The target is an AsnC/Lrp ligand binding domain-containing transcription regulator from the TACK group.

Target sequence: MSWLVKACVLIKAVPTKMDNILRYLQGLPQVRKAYFVYGRFDIACFIEAGSPSEVAELTAKINSVEGVRSTETLMEA

Starting antibody Fv, with VH and VL each numbered sequentially: VH: QVQLQQSGPELVRPGVSVKISCKGSGYDLEDSRIHWVKQSHAESLEWIGVINQSTGITNYNQKFKDKATMTVDISSSTAYLELARLTSEDSAIYYCARQPLDSPRIEYWGQGTLVTVSS VL: DIVMTQTPKFLLVSAGDKVTITCKASQSIFRSVTWYQQKPGQSPKLLIYYTDRRATGVPDRFTGSGYGTDFTFTISTVQAEDLAVYFCQQIYTYPLTFGGGTKVEIK

Folding the sequences together gives this model.
């Protein structure tokens, strides 16, 4: 049975690292779209993955990128 | 419908560069990625890289980083693959293929462009 | 780079036979495998993505399964028009990589 997981990862970032973070996100095959945003977060990153475990692994990788201060993940219900 | 039309076959001497075109129609360019794939023989497919057709952002297979350059011309809906300093190892069929940005599916393929490097 | 080891390299079968092709990834790719069919003289055609999802217009005889590192592609009742080379591809991480292909011939 096929299973797709969609999520939005909201990222707070060090301002001088935002371009590098966006480029990193664009190098992930699971990322559908990523944008700079204004407000409480700096980057919105939309991902699609084949399992919840893959989303968790991707989120951990994103959190480890230089300049990422924090992330919040919103899973598609 | 979605169509990818590639430029015709190239017969070239070693050391020359070639630029292959891939003209797309029937889809929204803003939300597309174009992949390039090399086929050296019937049982050998190699991924060269991908380019976002609206932004020009690229991701290369490191194997091809010094050989291949991917570009796009948004106004003509055309993606390009340039192969530098050709050798006999570059003789192959080169495909372009489209992936919608919101999909994992690399579903739409051009007809292929044969590059033959004569010795 | 993730190595996709595809077996067998060649199958000679009769119409109506079941064809089974496997791909093993050198590390977990979760469900992120795609299967292509390439008939002689044609471009690759997407058959299956995300392990078991059929692309539009792909007949029910084509199925896929697996998770993690071990993936299987099956043609339940092979037909003469299924003569092709079949490839797996991982779409989990760049560089995207293909299996070595399986040539299927119908006698």
């Amino acid at each position: 049975m096929s299973w797709l997981v969609k999520a939005c990862v909201l990222i707070k970032a060090v301002p001088t690292k935002m371009d590098n973070i966006l480029r990193y996100l664009q190098g992930l095959p699971q990322v559908r779209k990523a944008y700079f945003v204004y407000g409480r977060f700096d980057i919105a990153c939309f991902i699609e993955a084949g399992s919840p475990s893959e989303v968790a692994e991707l989120t951990a990788k994103i959190n480890s990128v230089e300049g990422v201060r924090s992330t919040e993940t919103l899973m598609e219900a | 419908q979605v169509q990818l039309q590639q430029s015709g076959p190239e017969l070239v001497r070693p050391g020359v560069s070639v630029k292959i075109s891939c003209k797309g129609s029937g889809y929204d360019l803003e939300d597309s990625r174009i992949h390039w794939v090399k086929q050296s023989h019937a049982e050998s497919l190699e991924w060269i890289g991908v380019i976002n057709q609206s932004t020009g952002i690229t991701n290369y297979n490191q194997k091809f980083k010094d050989k291949a350059t991917m570009t796009v011309d948004i106004s003509s809906s055309t993606a390009y693959l340039e192969l530098a300093r050709l050798t006999s190892e570059d003789s192959a069929i080169y495909y372009c293929a489209r992936q919608p940005l919101d999909s994992p599916r690399i579903e739409y393929w051009g007809q292929g462009t044969l590059v033959t490097v004569s010795s | 780079d993730i190595v996709m080891t595809q077996t067998p390299k060649f199958l000679l079968v009769s119409a109506g036979d079941k064809v089974t092709i496997t791909c093993k990834a050198s590390q977990s790719i979760f469900r992120s495998v795609t299967w292509y069919q390439q008939k002689p003289g044609q471009s690759p055609k997407l058959l299956i993505y995300y392990t078991d999802r059929r692309a539009t217009g792909v007949p029910d005889r084509f199925t896929g399964s697996g998770y993690g590192t071990d993936f299987t592609f099956t043609i339940s009742t092979v037909q003469a028009e299924d003569l092709a080379v079949y490839f797996c591809q991982q779409i989990y991480t760049y560089p995207l990589t293909f299996g070595g292909g399986t040539k299927v011939e119908i006698k």

Every structure and binding outcome here comes from computation, and nothing has been measured.

## Variant 1: VL 93 and 94

We begin in CDR-L3, changing VL threonine 93 to aspartate and VL tyrosine 94 to methionine. The result is expected to be a stronger binder than the starting design, and becomes our baseline.

VL Thr93 only grazes the target's Pro29, whereas the aspartate lies against the target's Tyr24 and hydrogen bonds to it. At VL 94, tyrosine rests on the target's Gly27 and Pro29, and methionine on Tyr24 and Gly27. The whole pose shifts, too: VH Arg33 leaves the like charge of the target's Arg32 and gains hydrogen bonds to the backbone of Gln26 and Leu28. With so much moving together, we cannot credit either substitution alone.

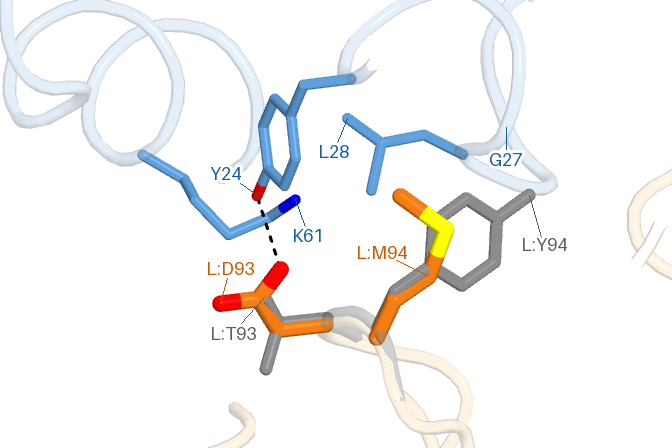
VL threonine 93 to aspartate and tyrosine 94 to methionine near the target's Tyr24, Gly27, Leu28 and Lys61, with the old binder laid onto the new pose, old side chains gray, new ones orange and target residues blue. Throughout, dashed lines are the polar contacts of just the one model drawn; the text follows the consensus of the predictions, so the two can differ.

## Variant 2: VL 94

Now take VL methionine 94 to histidine. This is predicted to impair binding, so methionine stays.

Histidine keeps the contacts with the target's Tyr24 and Gly27, reaches Leu28, and even hydrogen bonds to the Tyr24 backbone. But VL Asp93 stops packing against Tyr24, and VH Arg33 loses its bond to the target's Leu28 backbone. A rigid ring may fit here only at its neighbours' expense, where a flexible methionine can adapt.

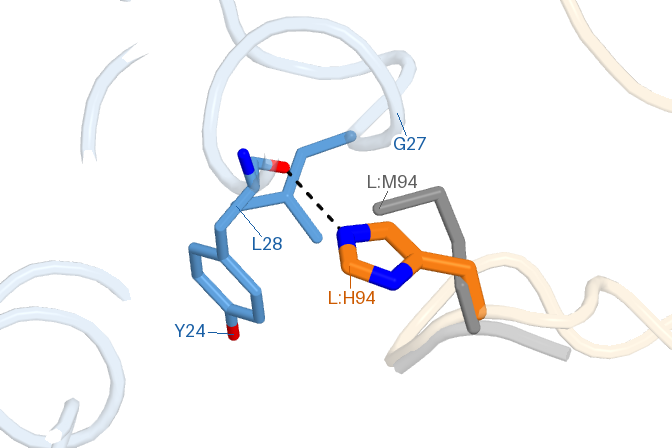
VL methionine 94 to histidine, beside the target's Tyr24, Gly27 and Leu28.

## Variant 3: VL 93

Next door, we change VL aspartate 93 to glutamate. It is a far poorer predicted binder, and we keep aspartate.

The variant has no reliable pose, so we cannot say where glutamate goes. The charge is unchanged, which suggests that reach matters: an extra methylene may carry the carboxylate past the spot where aspartate meets the target's Tyr24.

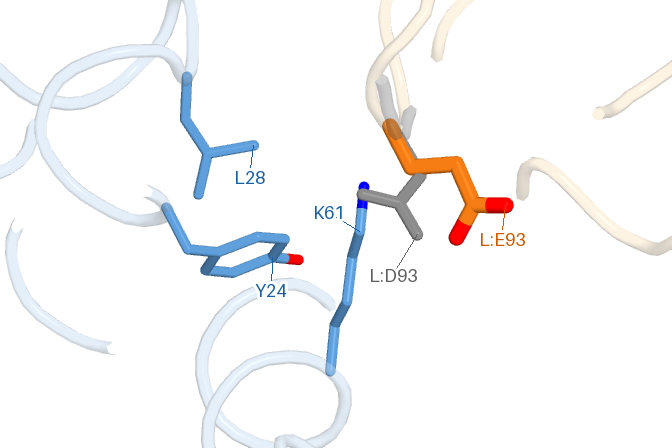
VL aspartate 93 to glutamate, with the target's Tyr24, Leu28 and Lys61.

## Variant 4: VL 31

In CDR-L1, the substitution is VL arginine 31 to serine. Binding is predicted to improve, and this becomes the baseline.

Arginine lies against the target's Glu54, on a helix, while serine hydrogen bonds to it. VL Phe30 also settles against Glu54, although VL Tyr67 gives up a hydrogen bond to the target's Glu57. You might expect arginine to suit an acidic surface, but a small hydroxyl group may let the loop sit more snugly.

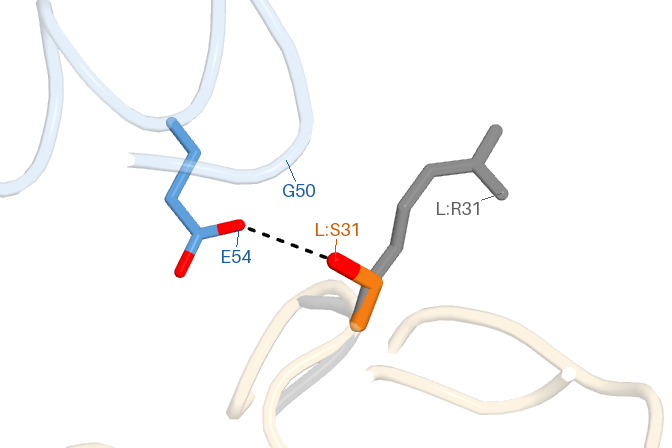
VL arginine 31 to serine near the target's Gly50 and Glu54, with the old binder laid onto the new pose.

## Variant 5: VH 102

Over in CDR-H3, we change VH aspartate 102 to glutamate. Predicted binding is about the same, and the baseline stands.

Aspartate hardly reaches the target's Arg32 and Glu48. The longer glutamate forms salt bridges with Arg32 and Lys33, but VH Thr58 loses its backbone hydrogen bond to the target's Arg23, and VH Pro104 comes away from the target's Leu4. These may cancel out, and salt bridges often earn little once the cost of shedding water is paid.

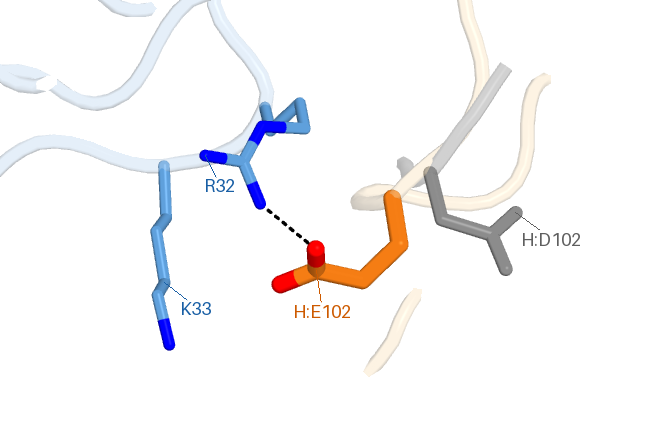
VH aspartate 102 to glutamate, with the target's Arg32 and Lys33.

## Variant 6: VL 96

Back in CDR-L3, we try VL leucine 96 to valine. We expect a much weaker binder from this variant, and leucine remains.

Leucine packs against Pro29, in a loop of the target. With valine, no dependable pose emerges. Proline's ring offers a nonpolar surface, and the shorter side chain plausibly fails to reach it.

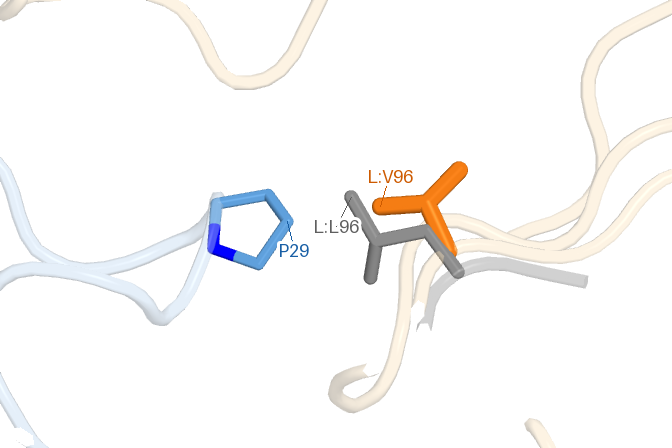
VL leucine 96 to valine, next to the target's Pro29.

## Variant 7: VL 91

In the same loop, VL isoleucine 91 goes to valine. The substitution is predicted to impair binding and is not kept.

Both residues touch the target's Pro29 and hydrogen bond through their backbone to its Gln30, so the contacts do not explain the difference. Perhaps losing a methyl group loosens the fit around the proline.

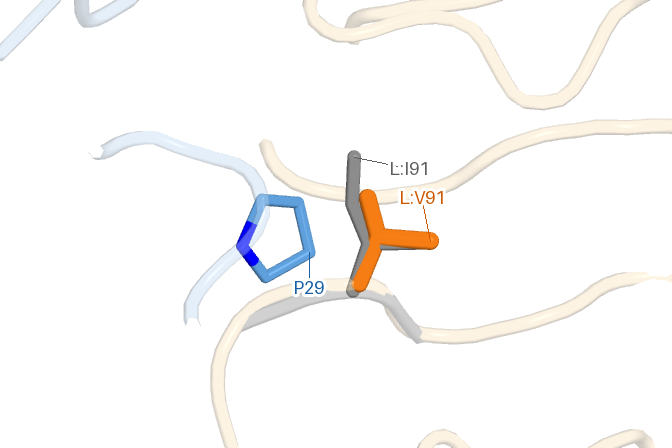
VL isoleucine 91 to valine, next to the target's Pro29.

## Variant 8: VH 99

At the base of CDR-H3, we change VH glutamine 99 to tyrosine. This gives a poorer predicted binder, so we retain glutamine.

Glutamine both packs against the target's Pro29 and hydrogen bonds to its backbone. Tyrosine makes no lasting contact with the target. Aromatic rings often stack well on proline, but this position seems better served by a slim amide that can reach the carbonyl.

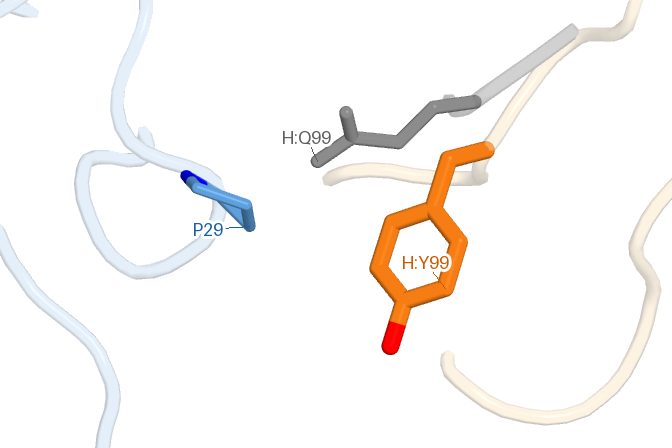
VH glutamine 99 to tyrosine, with the target's Pro29.

## Variant 9: VL 30

Returning to CDR-L1, we take VL phenylalanine 30 to isoleucine. This variant is expected to be a stronger binder, and we carry it forward.

Phenylalanine rests on the target's Glu54 and Glu57. Isoleucine keeps both and adds Leu58, a hydrophobic partner on the same helix. Around the target's Gln30, VL Ser32 and VL Tyr50 gain hydrogen bonds while VL Ile91 loses its backbone bond. The branched side chain probably fits the helix surface better than a flat ring does.

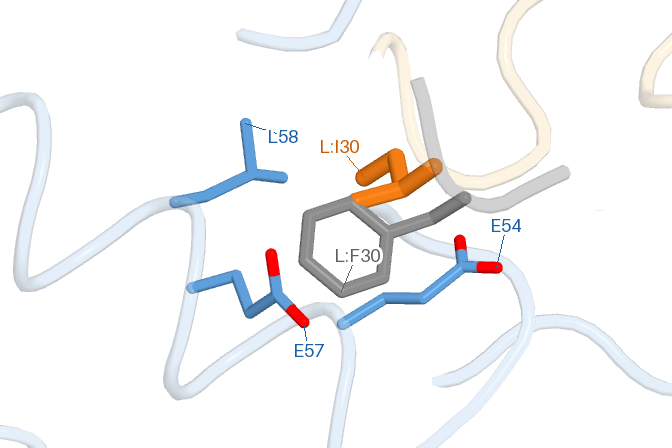
VL phenylalanine 30 to isoleucine, against the target's Glu54, Glu57 and Leu58.

## Variant 10: VL 94

Here we change VL methionine 94 to tyrosine, the starting residue. Binding is predicted to be greatly impaired, and methionine stays.

In the baseline, methionine lies across the target's Tyr24, Gly27 and Leu28. With tyrosine, the complex cannot be placed with confidence. The starting design accommodates tyrosine in a different pose, so context appears to matter. Together with histidine, this suggests that the present arrangement leaves little room for a ring.

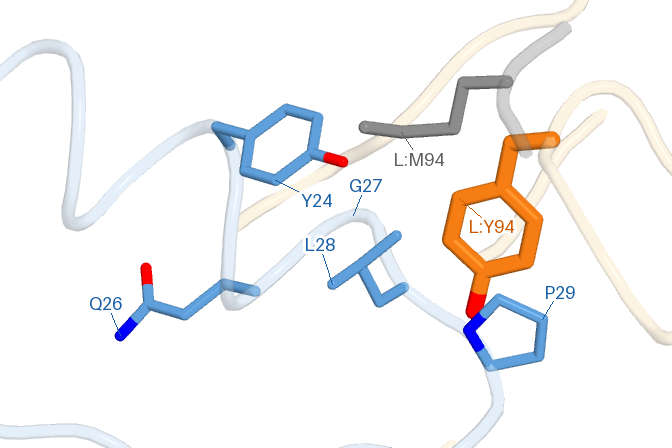
VL methionine 94 to tyrosine, with the target's Tyr24 and Gln26 through Pro29.

## Variant 11: VH 59 and 104

This variant pairs VH asparagine 59 to glutamate, in CDR-H2, with VH proline 104 to tryptophan, in CDR-H3. It is expected to be a far weaker binder, and neither substitution is kept.

VH Asn59 packs against the target's Arg23 and hydrogen bonds to its backbone, while VH Pro104 touches the target's Pro29. The variant yields no trustworthy pose. Glutamate cannot donate a hydrogen bond as asparagine does, and tryptophan may crowd the target's loop, but we cannot tell which is responsible.

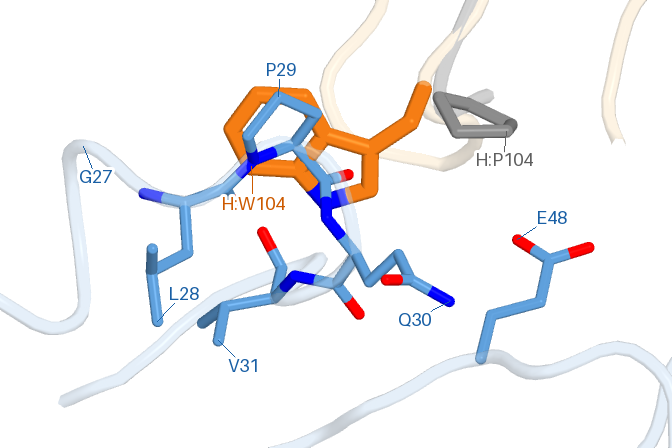
VH proline 104 to tryptophan near the target's Gly27 through Val31 and Glu48, with the variant laid onto the baseline's pose.

## Variant 12: VL 92 and 96

In CDR-L3, we combine VL tyrosine 92 to methionine with VL leucine 96 to threonine. The outcome is a much poorer predicted binder, leaving the baseline unchanged.

VL Tyr92 packs against the target's Leu58 and Lys61, with a backbone hydrogen bond to Lys61. Methionine spreads onto Glu54 and Glu57 as well but lacks that bond. VL Thr96 loses leucine's steady contact with the target's Pro29, and hydrogen bonds to its Glu54 and Gln30 disappear elsewhere. The valine result makes the shortening at VL 96 a suspect, though this pair cannot separate the effects.

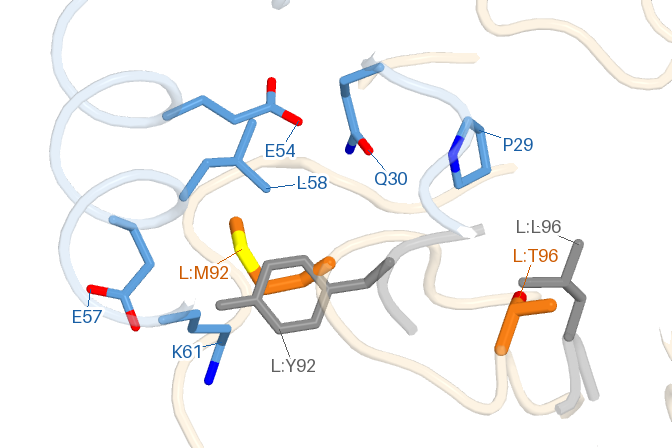
VL tyrosine 92 to methionine and leucine 96 to threonine, with the target's Pro29, Gln30, Glu54, Glu57, Leu58 and Lys61.

## Variant 13: VL 31

We now take VL serine 31 to arginine, its original identity. This is predicted to impair binding severely, so serine remains.

Arginine replaces serine's hydrogen bond to the target's Glu54 with a salt bridge, which looks attractive. However, VL Tyr50 shifts from the target's Leu4 and Gln30 toward Gly50 and Glu54, losing its hydrogen bond to Gln30. Both comparisons at this position favor serine, suggesting that arginine's bulk costs more than its charge earns.

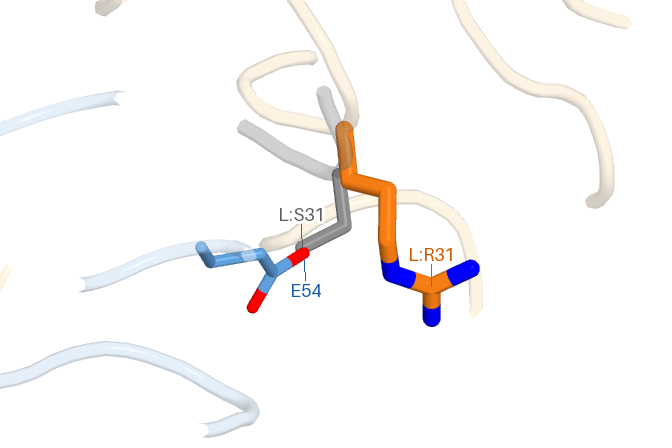
VL serine 31 to arginine, facing the target's Glu54.

## Variant 14: VH 55

In CDR-H2, we change VH threonine 55 to valine. The variant is a better predicted binder and becomes the baseline.

Threonine only brushes the target's Gln26, and valine has no consistent target contact, so direct contacts do not explain the gain. The neighbours do change: VH Asn52 hydrogen bonds to Gln26, VH Ile57 packs against it, and VH Val50 meets the target's Gly27. Swapping a hydroxyl for a methyl may help the loop settle onto the end of this helix.

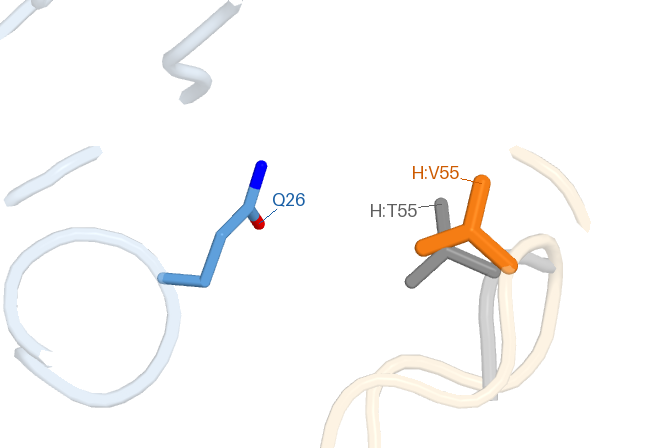
VH threonine 55 to valine, near the target's Gln26.

## Variant 15: VL 93

The next substitution is VL aspartate 93 to isoleucine. A far weaker binder is expected, and aspartate is retained.

Isoleucine cannot reproduce aspartate's hydrogen bond to the target's Tyr24, and no convincing pose is found. Since glutamate also fares badly, the position seems to need both a polar tip and a short reach.

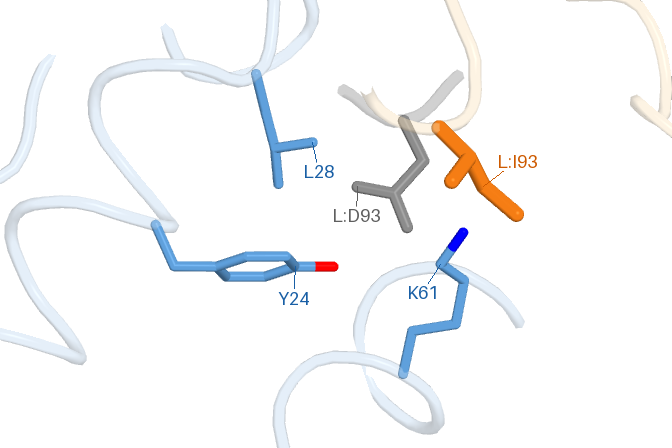
VL aspartate 93 to isoleucine, with the target's Tyr24, Leu28 and Lys61.

## Variant 16: VH 33

In CDR-H1, we change VH arginine 33 to lysine. Predicted binding is essentially unchanged, and the baseline keeps arginine.

Both side chains hydrogen bond to the target's backbone at Gln26, Leu28 and Val31. A long, positively charged donor appears to be what these carbonyls need, and either residue provides it.

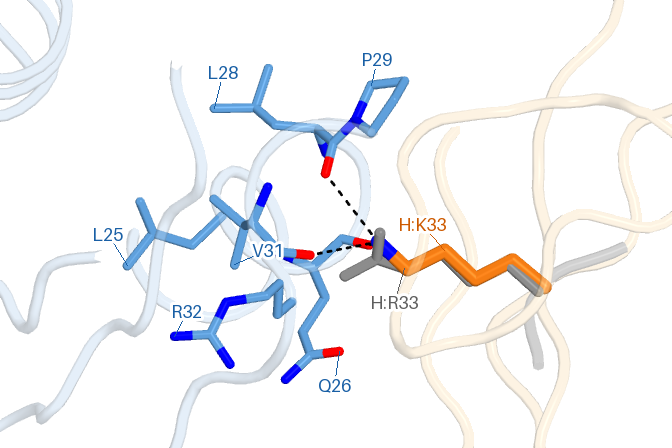
VH arginine 33 to lysine, with the target's Leu25, Gln26, Leu28, Pro29, Val31 and Arg32.

## What the target wants

The best design overall is variant 14, a far better predicted binder than the start, with a confidently modelled interface. It carries VH Val55 and VL Ile30, Ser31, Asp93 and Met94.

Final design: VH: QVQLQQSGPELVRPGVSVKISCKGSGYDLEDSRIHWVKQSHAESLEWIGVINQSVGITNYNQKFKDKATMTVDISSSTAYLELARLTSEDSAIYYCARQPLDSPRIEYWGQGTLVTVSS VL: DIVMTQTPKFLLVSAGDKVTITCKASQSIISSVTWYQQKPGQSPKLLIYYTDRRATGVPDRFTGSGYGTDFTFTISTVQAEDLAVYFCQQIYDMPLTFGGGTKVEIK

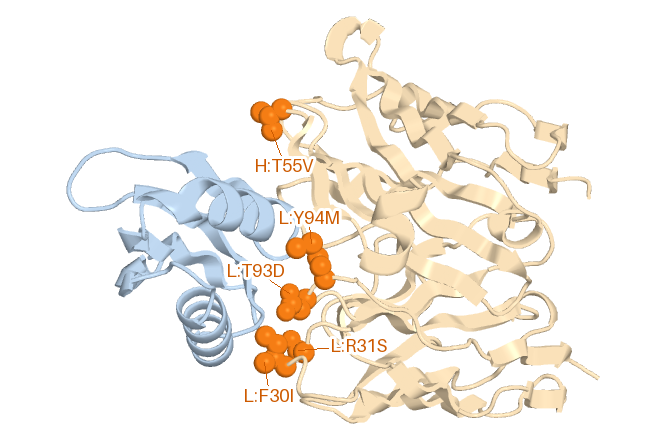
The final complex, with the target pale blue, the binder pale orange and side chains that differ from the start as orange spheres.

The predicted interface centres on the target's stretch from Arg23 to Val31. Around its Pro29, the predictions favor full-length aliphatic side chains, VL Ile91 and Leu96, together with the amide of VH Gln99. The nearby backbone carbonyls suit arginine or lysine at VH 33. The target's Tyr24 and Gly27 are best met by a short aspartate at VL 93 and a flexible methionine at VL 94. Valine at VH 55 seems to help indirectly, as CDR-H2 closes on the target's Gln26.

On the target's helix bearing Glu54 and Leu58, the predictions favor branched isoleucine at VL 30 and small, polar serine at VL 31. The best design also keeps VL Tyr92 against that helix, and VL Ser32 and Tyr50 bonded to the target's Gln30.

The predictions argue against shortening the side chains around the target's Pro29, placing rings at VL 94 or VH 99, and making VL 93 longer or nonpolar. They also give no reward for the new salt bridges at VH 102 and VL 31. On this surface, they favor a close fit that preserves the neighbouring hydrogen bonds.